The target was a UPF0175 family protein from Cyanobacteriota.

Target sequence: MSVIISDEILQAAQISESELKREIAILLFQQKKLDLRKARELAGLPLIEFQRELAHRGIAIYEDVTSFQTEVENLKAWGDL

Starting binder sequence: MIRKFKKGDVEIIIEFTKENGVDIRLKIKGEPSIFIRIKKPKDVKLVIKLALQSFRKYLKQMGYKKEAEEIIKEVSKNKDKLEKEYKEVMN

All structures and binding outcomes described here were computed, and none was measured.

The first mutant changed S to A at binder position 33. The substitution was predicted to be neutral, and the starting sequence remained the working design. Both side chains, on the binder's fourth strand, only grazed target Q51, R52 and A55, suggesting that the serine hydroxyl contributed little.

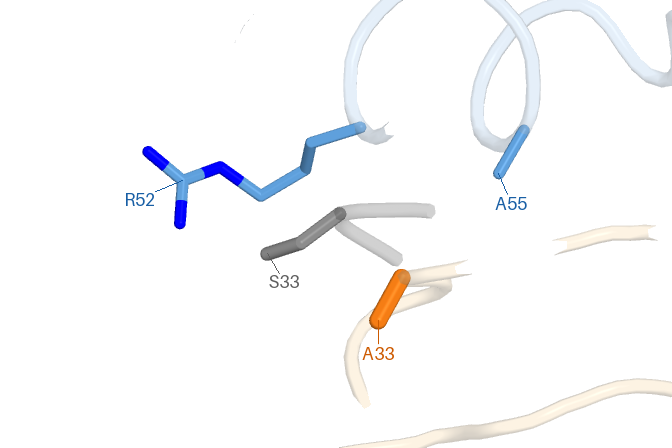
S to A at position 33 beside target R52 and A55, with the old side chain in gray, the new one in orange and target residues in blue. The close-ups each come from a single predicted structure, whose polar contacts are dashed; the discussion ignores those that don't recur across predictions.

On the same strand, R was changed to M at position 37. Predicted affinity decreased, and the mutant was set aside. Either residue formed a backbone hydrogen bond with target Y62, so the contacts did not explain the loss. Removing a positive charge near the acidic target E63 may have played a part.

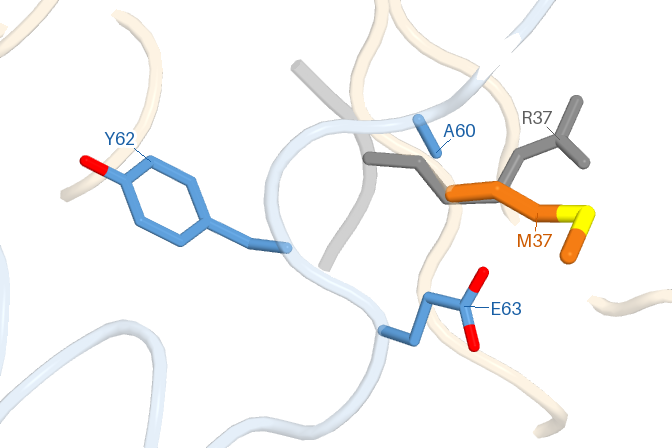
R to M at position 37, with target A60, Y62 and E63.

The next mutant combined E to D at position 31, I to V at 34 and I to L at 36. Predicted binding was essentially unchanged, and the working design was kept. Binder D31 added a hydrogen bond to target H56, and L36 lay against target I61 and F68 instead of Y62, but the shorter V34 lost its hold on target I61. Elsewhere, new backbone hydrogen bonds appeared, while binder M62 left target I48. These gains and losses may have cancelled.

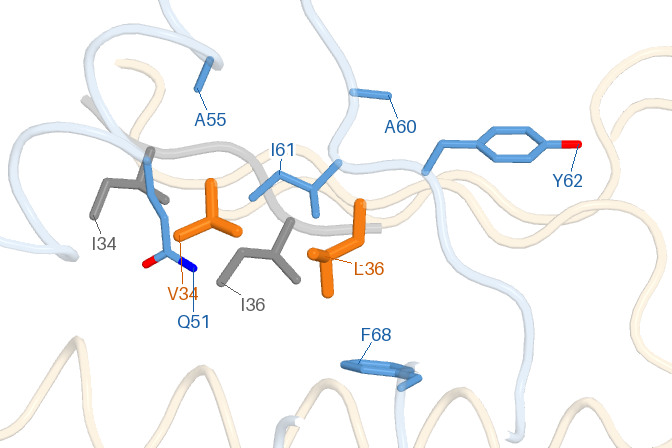
I to L at position 36 and I to V at 34, with target Q51, A55, A60, I61, Y62 and F68.

Substituting P to K at position 32, F to M at 35, R to N at 37 and M to I at 62 gave a large predicted loss, and the mutant was discarded. In the working design, P32 rested on target A55 and H56, F35 and R37 paired through their backbones with target I61 and Y62, and M62, on the binder's first helix, met target I48. The mutant could not be placed reliably on the target, and no single substitution could be blamed.

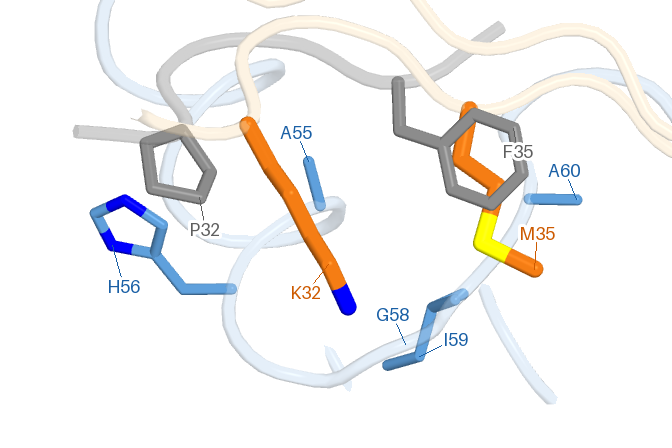
F to M at position 35 and P to K at 32, with target A55, H56, G58, I59 and A60.

In the first helix, S was changed to Y at position 54. Predicted affinity rose sharply, and this mutant became the working design. The serine had made no consistent contact, whereas the tyrosine hydrogen-bonded to target Q51 and packed against it and target I61, Y62, F68 and L75. The ring probably filled a largely hydrophobic space while its hydroxyl found a polar partner. This apparently outweighed the contacts that binder I36 and I38 lost with target Y62, and I38 with target F68.

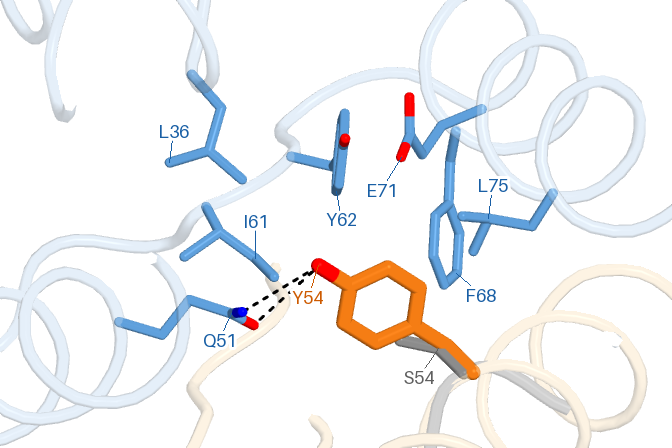
S to Y at position 54, with the old binder laid onto the new pose and target L36, Q51, I61, Y62, F68, E71 and L75 drawn.

Another mutant carried Y to S at position 54, K to P at 57, Q to E at 61 and N to E at 78. Predicted binding was greatly reduced, so it was not retained. S54 only brushed the target, and P57 gave up the lysine's contacts with target L75 and D80. Binder E61 still met target I48, and position 78 stayed off the interface. Removal of the tyrosine was a likely cause, although proline could also have disturbed the helix.

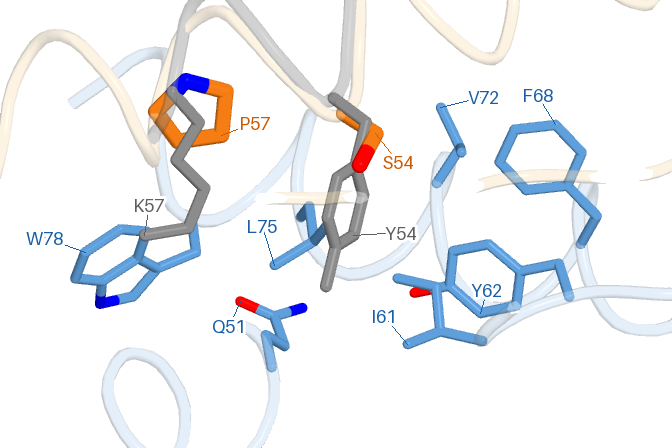
Y to S at position 54 and K to P at 57, with target Q51, I61, Y62, F68, V72, L75 and W78.

Changing S to E at position 33 was predicted to be strongly deleterious, and the working design stood. The serine's light contact with target Q51, R52 and A55 gave way to a complex with no dependable arrangement. Glutamate might have been expected to pair with target R52, but this result and the earlier tolerance of alanine suggested a site better suited to small, uncharged side chains.

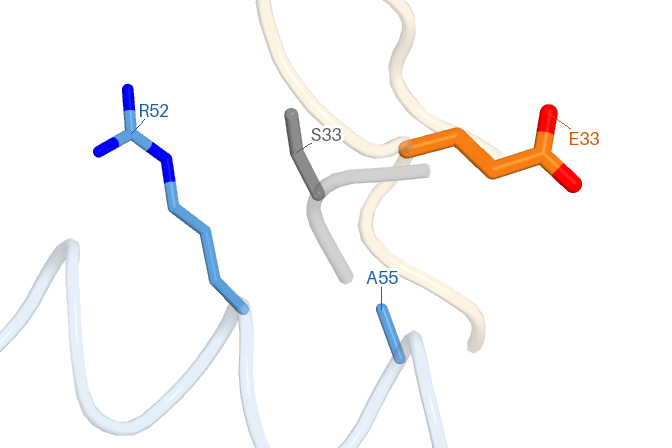
S to E at position 33, with target R52 and A55.

E to D at position 15, F to L at 35, I to M at 38 and A to S at 51 were introduced together. Predicted affinity increased, and all four were carried forward. Binder M38 kept the isoleucine's contacts with target E63 and D64 and also reached Y62, V65 and F68, plausibly because methionine is longer and more flexible. L35 lost target A55 but preserved the backbone bond to target I61, and binder I36 regained target Y62. Position 51 still touched target F68, and position 15 made no steady contact. Individual contributions were not separated.

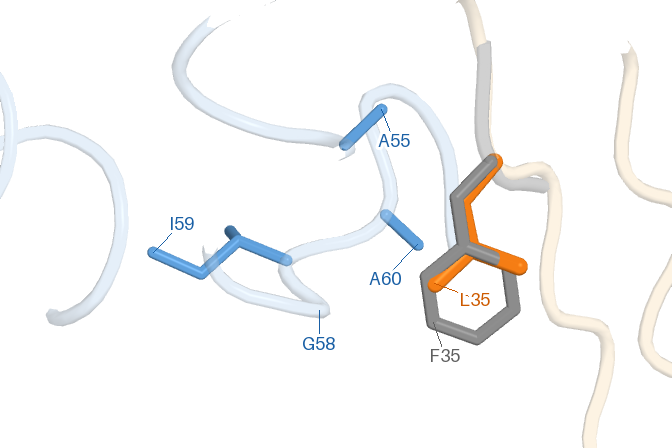
F to L at position 35, with target A55, G58, I59 and A60.

With P to Q at position 32, V to I at 47, L to Y at 50 and Q to W at 53, predicted affinity fell steeply, and the mutant was dropped. Binder Q32 hydrogen-bonded to the backbone of target A55, I47 settled on target V65, Y50 kept the leucine's partners, and W53 extended beyond target V72 to L75, K76 and L81. However, binder S51 and Y54 both lost target F68, and I36 lost target Y62. The bulkier helix face may have displaced more valuable packing.

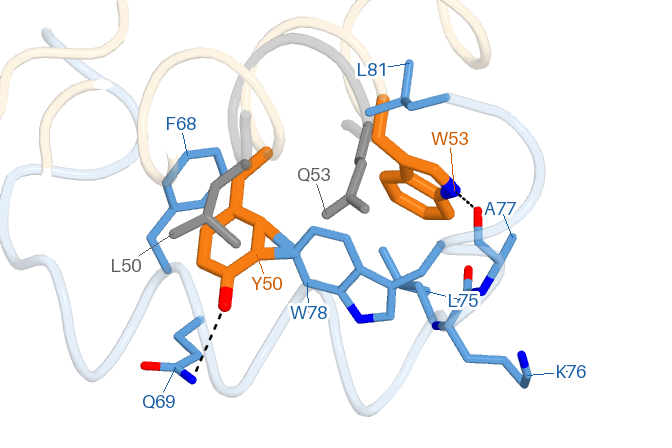
L to Y at position 50 and Q to W at 53, with target F68, Q69, L75, K76, A77, W78 and L81.

A further mutant had S to Q at position 33, L to F at 50 and Q to Y at 53. It showed a large predicted loss and was not adopted. Binder Q33 packed on target R52, F50 met target F68, Q69 and V72 as leucine had, and Y53 added target K76 and L81, while binder I36 again lost target Y62. Crowding by any of the larger side chains was possible, but the contacts did not identify a cause.

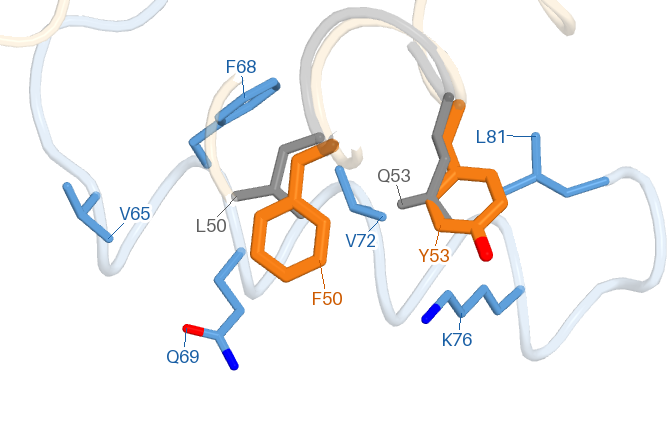
L to F at position 50 and Q to Y at 53, with target V65, F68, Q69, V72, K76 and L81.

The combination of P to D at position 32, L to I at 35, I to V at 36 and L to F at 50 was predicted to be highly deleterious, leaving the working design in place. Binder D32 lacked the proline's contact with target H56, and I35 exchanged target I59 for A55. The shorter V36 kept target F68 but lost I61 and Y62. F50 gained no partners, and binder Q53 left target V72. Thinner hydrophobic packing along the strand may have contributed.

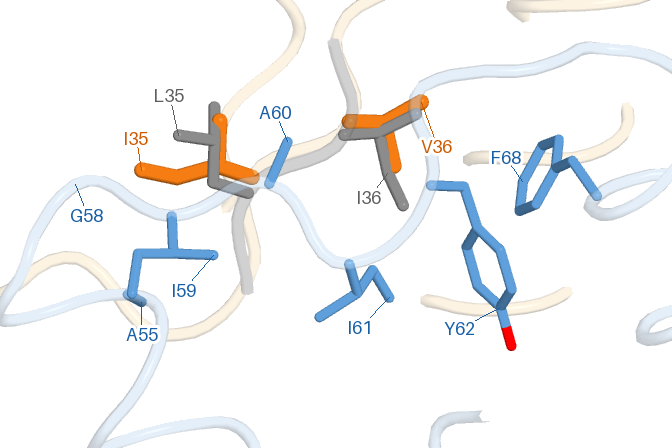
L to I at position 35 and I to V at 36, with target A55, G58, I59, A60, I61, Y62 and F68.

When I to S at position 36, R to H at 37 and M to V at 62 were combined, predicted binding was much reduced, and the mutant was rejected. Binder S36 no longer reached target I61 or Y62, and H37 touched target E63 but lacked the backbone bond to Y62. V62 stayed on target I48, and binder Y58 gained a hydrogen bond to target R52. The weakened strand contacts offered the likeliest explanation.

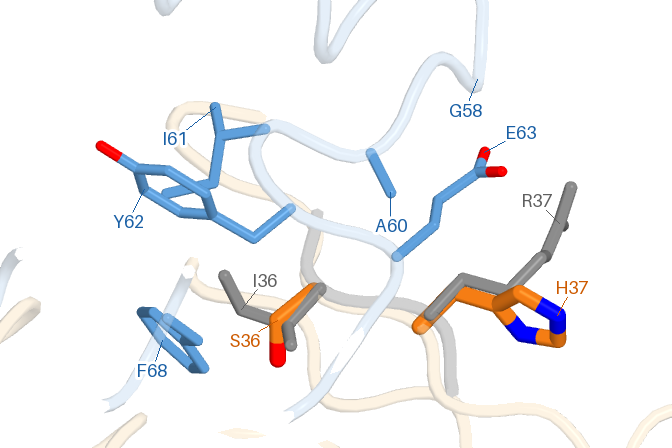
I to S at position 36 and R to H at 37, with target G58, A60, I61, Y62, E63 and F68.

P to D at position 32, Q to R at 53 and K to L at 57 were then tested together. Predicted affinity decreased, and none was kept. Binder D32 replaced packing on target H56 with a backbone hydrogen bond, and L57 exchanged target D80 for L81. R53 still rested on target V72, but its positive charge may have been unfavorable near target K76.

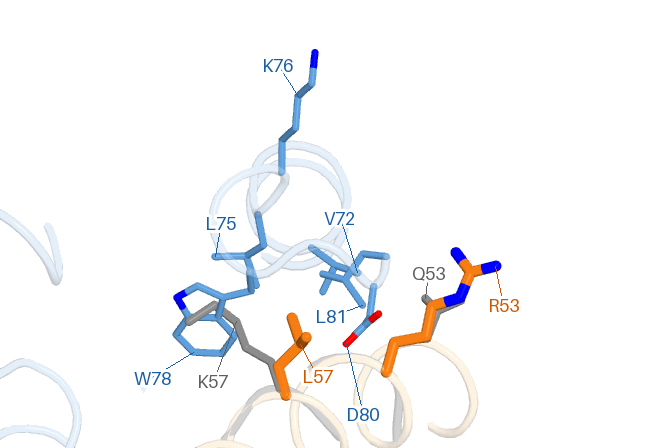
K to L at position 57 and Q to R at 53, with target V72, L75, K76, W78, D80 and L81.

Substituting Q to E at position 53, K to G at 57 and M to V at 62 produced a predicted gain, and the mutant became the working design. Binder E53 kept target V72 and formed a salt bridge with target K76, while G57 gave up nearly all of the lysine's packing. V62 remained on target I48, and binder Y58 hydrogen-bonded to target R52, as in the earlier mutant carrying V62. Charge complementarity at position 53 would fit both this result and the one with arginine, although neither was tested alone.

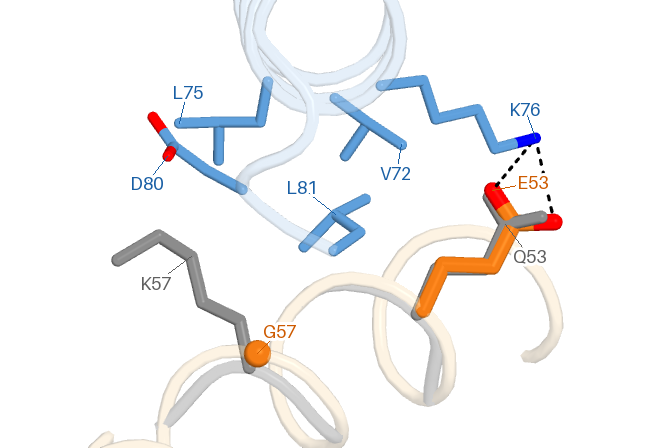
Q to E at position 53 and K to G at 57, with target V72, L75, K76, D80 and L81.

The next mutant carried E to Q at position 31, P to F at 32, L to M at 50 and Y to M at 54. Predicted affinity fell sharply, and it was set aside. No trustworthy placement was obtained, so new contacts could not be assessed. Methionine at 54 lacked the ring and hydroxyl with which tyrosine had engaged the target, but the other substitutions could also have mattered.

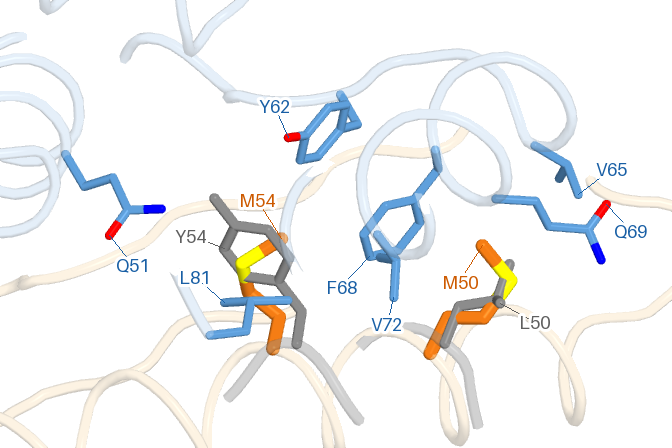
Y to M at position 54 and L to M at 50, with target Q51, Y62, V65, F68, Q69, V72 and L81.

M to I at position 38, Y to S at 54 and Q to E at 61 together gave a large predicted loss, and the working design was retained. Binder I38 fell short of target Y62 and F68, S54 only skimmed those residues and made no bond to target Q51, and E61 stayed on target I48. Binder I36 also lost target I61, and S51 lost target F68. The hydrophobic center of the interface appeared to have been hollowed out.

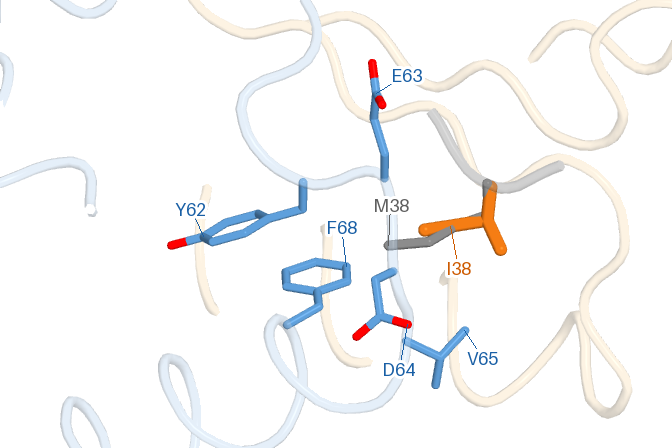
M to I at position 38, with target Y62, E63, D64, V65 and F68.

The best design overall, with a confidently modelled interface and far higher predicted affinity than the start, was: MIRKFKKGDVEIIIDFTKENGVDIRLKIKGEPSILIRMKKPKDVKLVIKLSLEYFRGYLKQVGYKKEAEEIIKEVSKNKDKLEKEYKEVMN

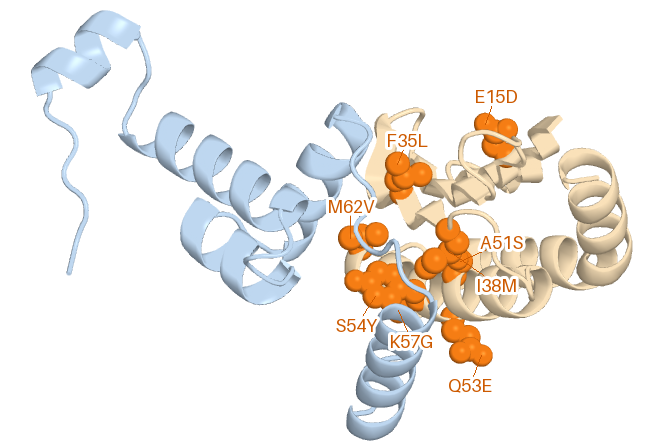
The final complex, with the target in pale blue, the binder in pale orange and side chains that differ from the start as orange spheres.

The predictions favored a binder that paired a strand with the target loop at I61 and Y62, through the backbones of binder L35 and R37, and covered the hydrophobic surface around target F68. Tyrosine at binder position 54 had the clearest support, combining aromatic packing with a hydrogen bond to target Q51. With less certainty, they favored sizeable nonpolar side chains at binder positions 36 and 38, leucine at 50 and an acidic residue at 53 facing target K76. At the edges, binder P32 lay on target A55 and H56, and binder Y58, Q61 and V62 covered target I48.

The predictions disfavored glutamate at binder position 33, where a small residue sufficed, and methionine in place of R37. Aromatics at 50 or 53, shorter residues at 36, and replacement of P32 or Y54 occurred only in combinations with lower predicted affinity. Added peripheral contacts were not predicted to help when central packing was lost.